# Recognition of a helical face on a GatB/YqeY domain

The binder covers a largely helical surface of a GatB/YqeY domain-containing protein from Hyphomicrobiales. Lysines and arginines flank exposed leucines and a stretch of small alanine, serine and threonine side chains. An 85-residue minibinder meets this face with its second and third helices.

Target sequence: MSLIAQIKTDLLESRKARTDAVRTALLTTLSAEIATVGKTKENRDTTEEEASAVVRKFVKNAGQTLSDLEKAGRDTGAIQHELAILKAYLPAAPTIEELEAAIAEIVAGSDATGGKPGALRGLVMKNLKDRFGDRFDGAAAAPVVGRVLGA

Starting binder: SFEELKEEFEREVSRARSEEEALDILLYYLGRGRDYAKDIAEALRARGDEPQAESAYARYMREFFREFDALYDKAFEALEARERS

A model of the two together, with the target as the first chain:
């Protein structure tokens, strides 16, 4: 099932169940935003790639809201719930084993880098981002890269 | 206007023949409400009033979501009642 169809189905189910007002409000807003993207640009249907970008935007905005609430010492339960819901629509992060295998392949292919440690780390991070795309999380990958390259 | 858009939405959503149709109508009109709020914010920005533009956008979006959500729930309950009868 496509991302757009999945979100719309989840929204309808959430509104019928009436057990999770936070989820219903979030998915209503998310679905409306997604529907607008293609119409605003070229008066067409929104693509799956565009929908994924909207979800990532919502994650970013929710992350900022979480940070603001923490600084203000306010309750974060609702925004944490929203973040969990949003992240479930994004691809799962690579496992540590997947990262380690990819790093080894990248290092093996890039022996001609000139030997600078910082350049190798940067090259590896760039190649991991290219390889994993939307699954790539630089904050999660960086410690693994450091451990593998330092070993 | 906001009131014209709300009246149009209420009319259209009350004519929905299924829960999915009602949802599609809700999403369409929330998009139109957002366009309306963006137009107002852009007009304020053109006058150099960025703080009022942001405040107006946020206020209109909250009002659209609250009002349209309430109207949708009324239509949704009517559809559910019809299914039970």
């Amino acid at each position: 099932m496509s991302l757009i169809a999945q979100i719309k189905t989840d929204l309808l189910e959430s509104r019928k169940a009436r057990t999770d007002a936070v989820r219903t409000a979030l998915l209503t807003t998310l679905s409306a935003e997604i529907a607008t993207v293609g119409k605003t640009k070229e008066n067409r249907d929104t693509t799956e790639e565009e929908a994924s970008a909207v979800v990532r935007k919502f994650v970013k905005n929710a992350g900022q809201t979480l940070s603001d609430l923490e600084k203000a010492g306010r309750d974060t339960g609702a925004i944490q719930h929203e973040l969990a819901i949003l992240k479930a629509y994004l691809p799962a992060a690579p496992t540590i084993e997947e990262l380690e295998a990819a790093i080894a392949e990248i290092v093996a292919g890039s022996d001609a880098t000139g030997g600078k440690p910082g350049a190798l780390r940067g090259l590896v991070m760039k190649n991991l981002k290219d390889r994993f795309g939307d699954r790539f999380d630089g904050a999660a990958a960086a410690p693994v890269v450091g451990r593998v390259l330092g070993a | 206007s906001f009131e014209e858009l709300k009246e149009e939405f209420e009319r259209e959503v009350s004519r929905a023949r299924s829960e999915e149709e009602a949802l599609d109508i809700l999403l369409y009109y929330l998009g139109r409400g957002r366009d309306y709020a963006k137009d107002i914010a852009e007009a304020l920005r053109a006058r150099g009033d960025e703080p009022q533009a942001e405040s107006a956008y946020a206020r209109y979006m909250r009002e659209f979501f609250r009002e349209f959500d309430a109207l949708y729930d009324k239509a949704f309950e009517a559809l559910e009642a019809r299914e039970r009868s």

All structures here are computer models, and the binding outcomes are predicted from them rather than measured. Each round edits the template, the best design so far, and is compared with it.

## 1. L27→M

L27→M underperforms in silico. On helix 2, the leucine rests against the target's S31 and A32, whereas the methionine variant cannot be placed with confidence. A longer, more flexible side chain may fit these small residues poorly, and the edit is dropped.

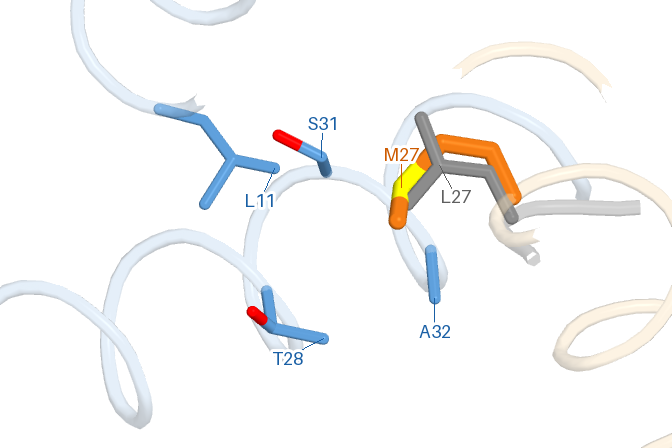
L27→M near target S31 and A32, with the old side chain gray, the new one orange and target residues blue. Throughout, dashed lines are the polar contacts of just the one model drawn; the text counts only contacts that most of the models share.

## 2. E19→P + F65→R + E80→N

E19→P + F65→R + E80→N performs much like the template in silico. The first and third edits remove salt bridges to target K16 and R18. On helix 3, the arginine replaces phenylalanine's packing against target T29 with hydrogen bonds to T29 and the A25 backbone, and lies against A25 and T28. Gains and losses may cancel, and nothing is kept.

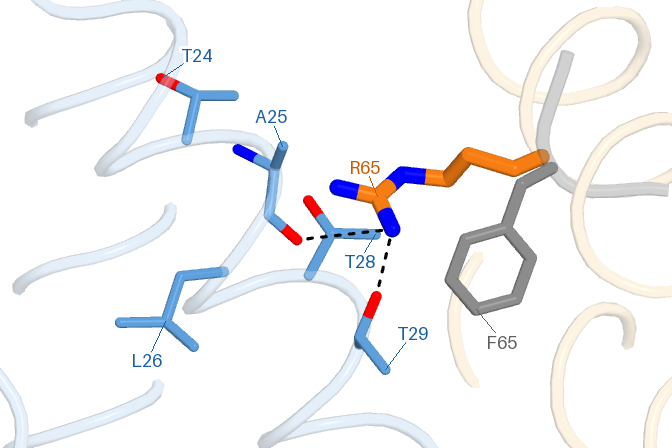
F65→R beside target A25, T28 and T29.

## 3. L27→I + G31→A + R32→D

L27→I + G31→A + R32→D outperforms in silico and becomes the template. In helix 2, the isoleucine keeps contact with target S31, and the alanine reaches target A35 and T36, where glycine only brushed T36. The aspartate, replacing an arginine with no stable partner, forms a salt bridge with target K39. Binder E20 also pairs with target K8. Closer packing and complementary charge are both plausible causes, but no edit is isolated.

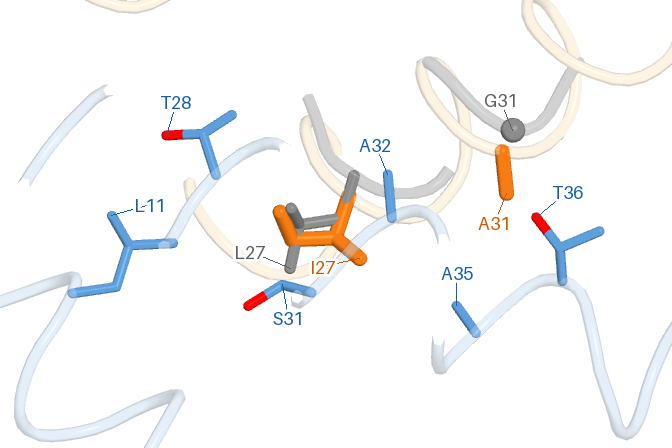
L27→I and G31→A facing target S31, A32, A35 and T36.

## 4. D24→N + F65→I + E77→D

With D24→N + F65→I + E77→D, the prediction hardly moves. The salt bridge to target K8 becomes a hydrogen bond, the smaller isoleucine only grazes target T29, and the shortened acid still pairs with target R18. The template stays.

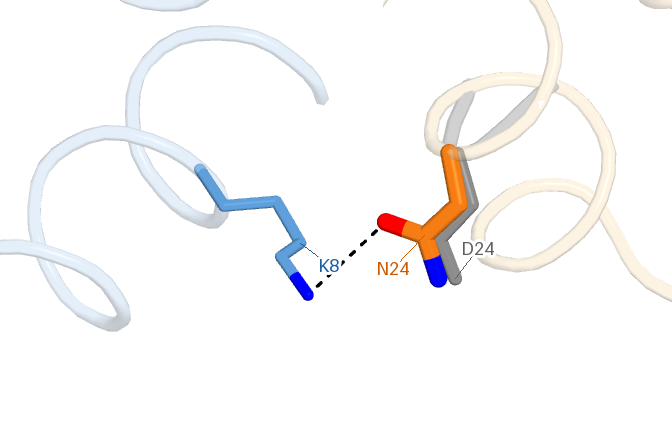
D24→N beside target K8.

## 5. E19→Q

E19→Q is about level with the template in silico and is set aside. The neutral amide gives up helix 2's salt bridge to target K16 and just skims L12 and K16. That ion pair seems dispensable, perhaps because water competes for it.

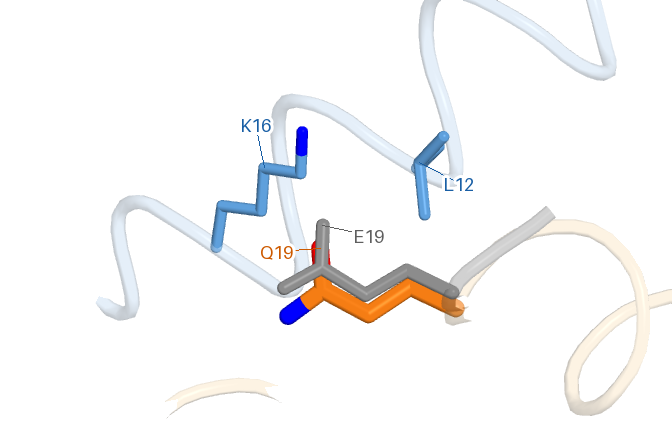
E19→Q near target L12 and K16.

## 6. D73→N

D73→N makes no appreciable difference in silico. On helix 3, a salt bridge to target R15 becomes a hydrogen bond, so a polar partner of similar shape appears sufficient. The aspartate is retained.

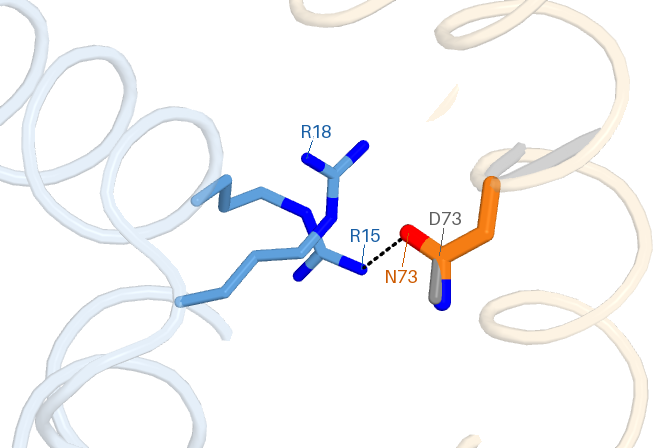
D73→N with target R15 and R18.

## 7. E77→D

E77→D alone matches the template in silico and is not adopted. Both acids reach target R18 from helix 3, suggesting that this long loop arginine can adjust to a partner one methylene shorter.

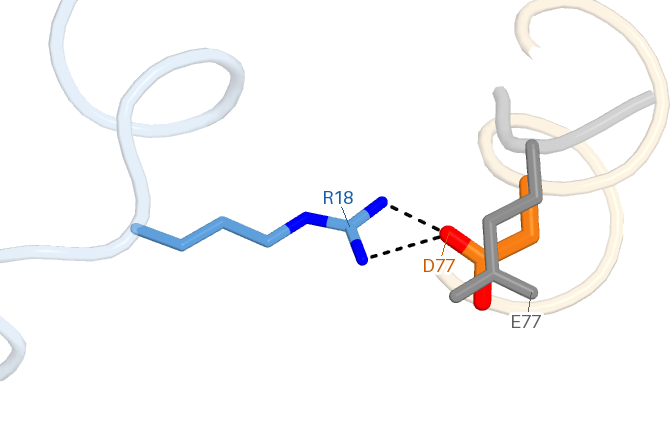
E77→D beside target R18.

## 8. L23→R

L23→R underperforms severely in silico. The leucine on helix 2 lies against target L11 and L12, and with arginine there is no reliable model of the complex. A positive charge is probably unwelcome on a hydrophobic patch bordered by target K8 and R15. Leucine stays.

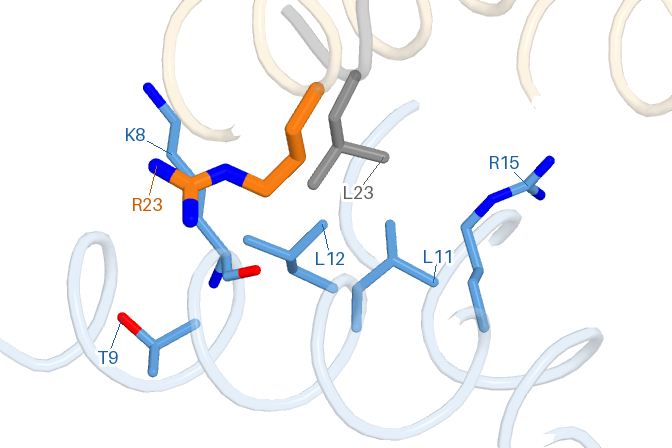
L23→R among target K8, L11, L12 and R15.

## 9. D35→V + D69→S + E77→D

D35→V + D69→S + E77→D outperforms in silico, and all three edits carry forward. Valine, like the aspartate before it, makes only glancing contact with target T36 and T40. Serine gives up a salt bridge to target R15, while D77 maintains the one to R18. Binder A31 gains packing against target K39, and binder F65 shifts from target T29 to A25. Since E77→D was neutral alone, the benefit probably involves the other edits, though the contacts offer no clear explanation.

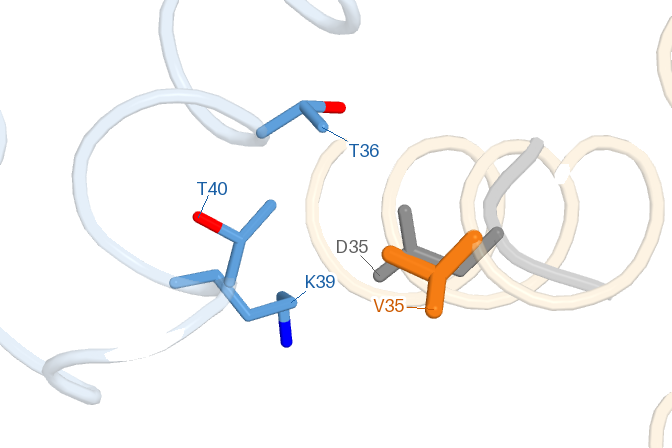
D35→V near target T36, K39 and T40.

## 10. L23→M + Y28→L + E80→P

L23→M + Y28→L + E80→P underperforms by a wide margin in silico and is discarded. Methionine still covers target L11 and L12 and extends to R15. However, leucine loses most of the tyrosine's contact with target K39, and binder A31 also loses that lysine. Proline removes a salt bridge to target R18 and may distort helix 3. The responsibility cannot be divided among them.

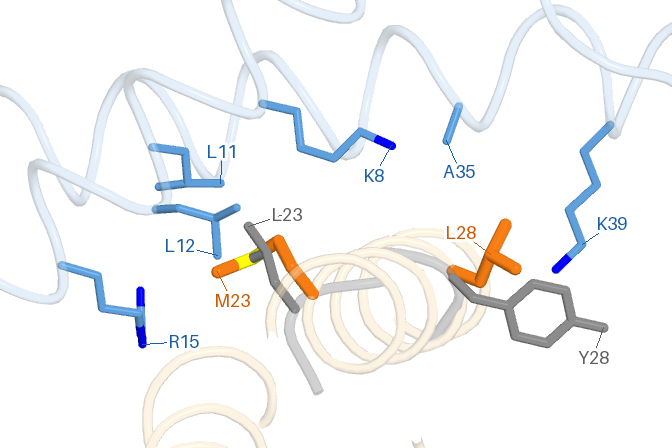
L23→M and Y28→L with target L11, L12, R15 and K39.

## 11. L23→I + Y28→H + A31→I

The template is kept over L23→I + Y28→H + A31→I, which greatly underperforms in silico. The original helix 2 residues contact target L11 and L12, K39, and A35 and K39, respectively, but the variant's docking is too uncertain to assign contacts. Isoleucine may crowd the space that alanine fills, or its branching may suit the leucine patch poorly.

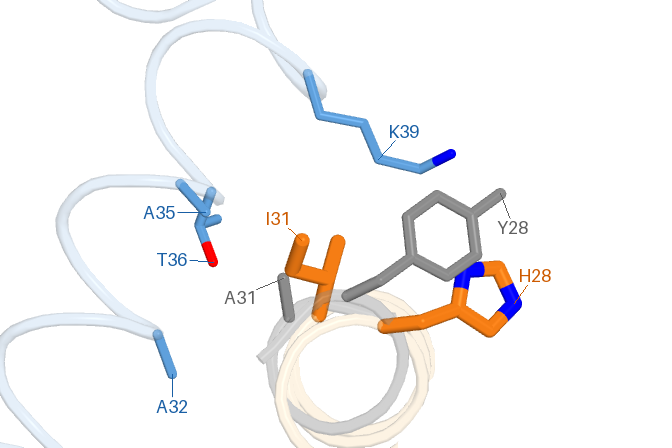
A31→I and Y28→H near target A35, T36 and K39.

## 12. L26→F

L26→F outperforms in silico and joins the template. From helix 2, leucine only grazes target R15 and T28, whereas phenylalanine lies against T28. Binder R34 also gains contact with target A32. The broad ring probably fills space that the leucine leaves open.

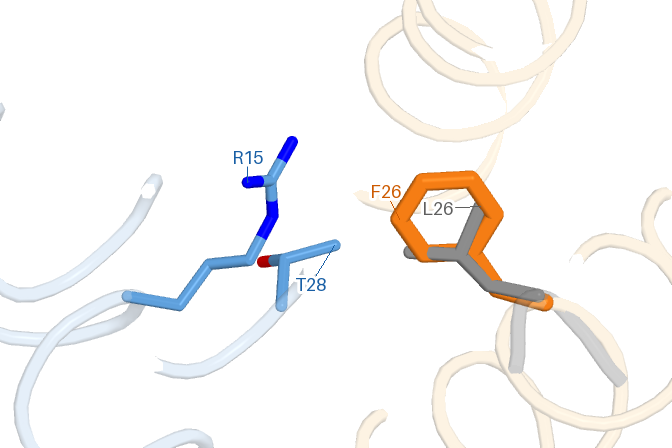
L26→F beside target R15 and T28.

## 13. D24→A + L30→Y + K38→W

D24→A + L30→Y + K38→W markedly underperforms in silico, with no dependable binding arrangement, and is dropped. It removes an acid paired with target K8, enlarges a residue seated on target A32, and puts tryptophan where lysine skims target E33, T36 and T40. Excess bulk on helix 2 is a plausible cause, though no edit is tested separately.

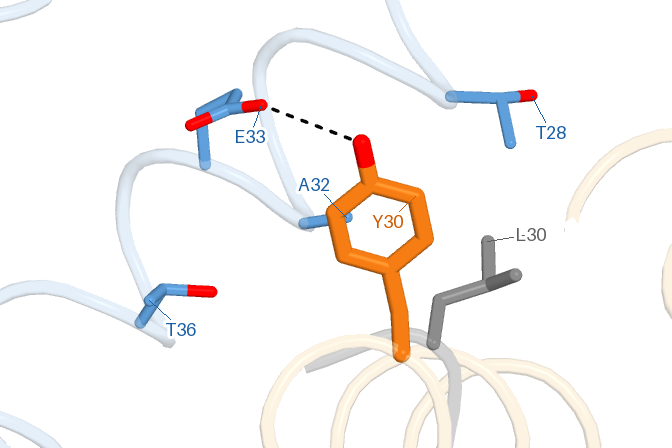
L30→Y near target T28, A32, E33 and T36.

## 14. M61→V

M61→V outperforms in silico and is carried forward. Neither side chain at this helix 3 position keeps contact with the target, although binder V35 now rests against target K39. The effect seems indirect, perhaps through altered packing between the binder's helices.

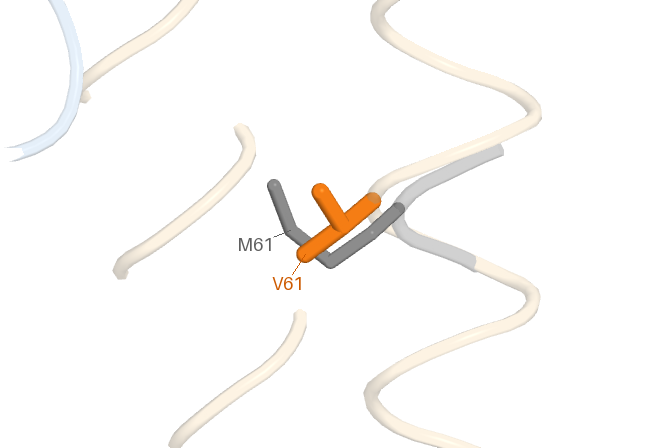
M61→V, with no target residue near enough to show.

## 15. D39→E

D39→E leaves the prediction essentially unchanged and is not kept. Neither acid has a stable partner on the target, so lengthening this helix 2 side chain presumably offers little.

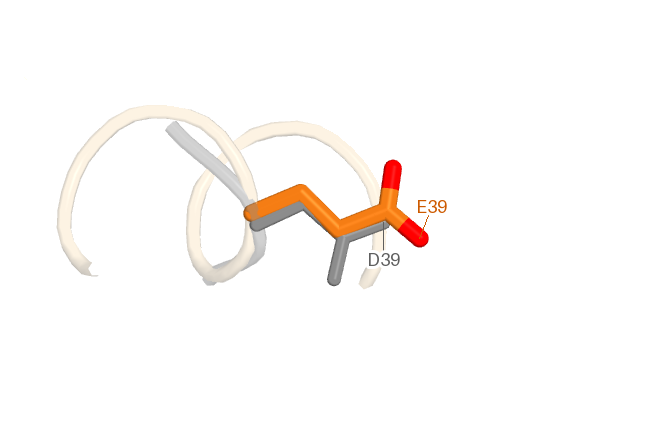
D39→E, with no target residue in drawing range.

## 16. Y28→N

Y28→N comes out on a par with the template in silico. The tyrosine's packing against target K39 gives way to a hydrogen bond, and binder I27 gains contact with target T28. Lysine offers both a hydrocarbon stem and a polar tip, and either seems a workable partner. Tyrosine remains.

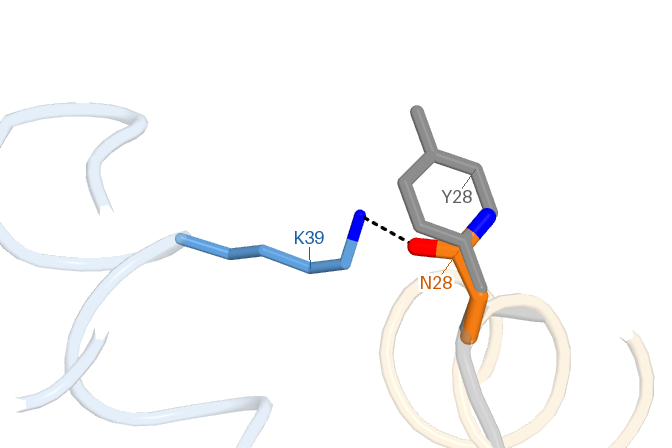
Y28→N beside target K39.

## 17. F76→Y

For F76→Y, performance in silico is about the same. Phenylalanine on helix 3 spans target L12, R15 and K16, while tyrosine keeps only R15. Binder E19 loses its bridge to K16, and binder E20 gains contact with L12. The hydroxyl brings no evident net benefit, and the template stands.

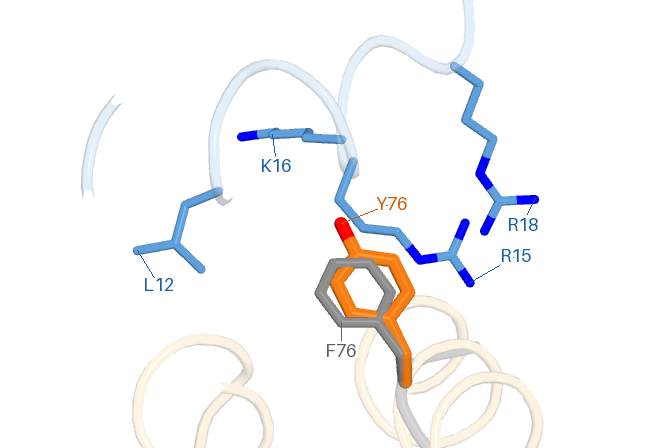
F76→Y among target L12, R15, K16 and R18.

## 18. D24→E

D24→E neither outperforms nor underperforms appreciably in silico, and is not adopted. Glutamate preserves the salt bridge to target K8 and adds packing against it, while binder I27 reaches target T28. These extra contacts apparently contribute little.

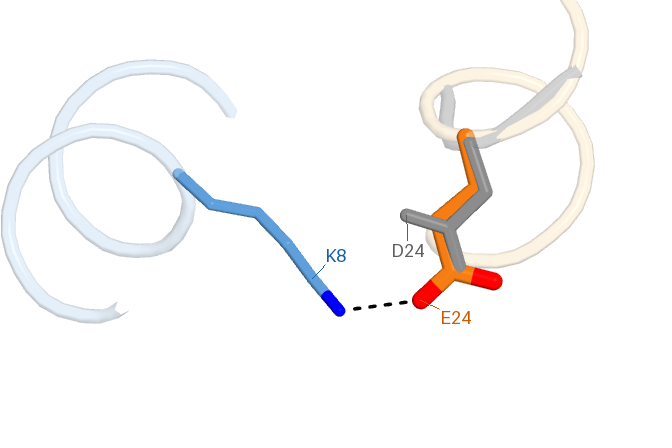
D24→E beside target K8.

## What the target wants from a binder

The best design is the template from round 14, carrying L26→F + L27→I + G31→A + R32→D + D35→V + M61→V + D69→S + E77→D. It far outperforms the starting binder in silico, and its interface is modelled with confidence.

Final binder: SFEELKEEFEREVSRARSEEEALDIFIYYLADGRVYAKDIAEALRARGDEPQAESAYARYVREFFREFSALYDKAFDALEARERS

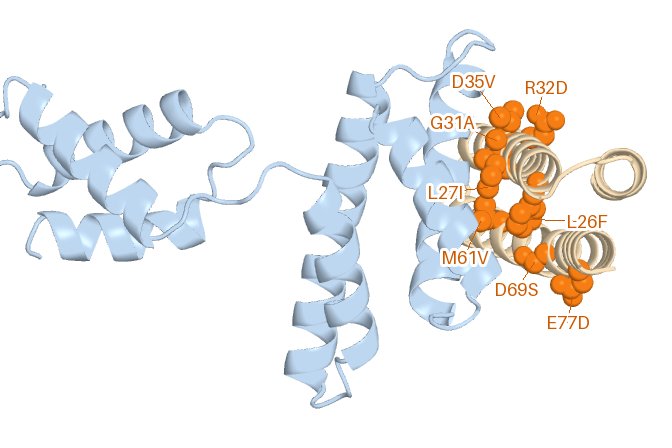
The final complex, with the target pale blue, the binder pale orange and side chains that differ from the start as orange spheres.

The predictions favor a closely fitted nonpolar strip on helix 2. Binder L23 covers target L11 and L12, F26 covers T28, I27 meets S31, L30 meets A32, and the small A31 fits against A35 and K39. On helix 3, aromatic F65 rests on target T28, Y72 on R15, and F76 on L12, R15 and K16. Away from the interface, valine is preferred to methionine at binder position 61.

Around this core, the models place acids opposite the target's bases: E20 and D24 at K8, E19 at K16, D32 at K39, and D73, D77 and E80 at R15 or R18. Binder R34 pairs with target E33. Several of these positions are forgiving, with neutral amides tolerated at 19 and 73 and either acid at 24 and 77.

The predictions argue most directly against arginine at binder position 23 and methionine at 27. Added bulk at 30, 31 or 38 and proline at 80 also warrant caution, though that evidence comes only from combined edits.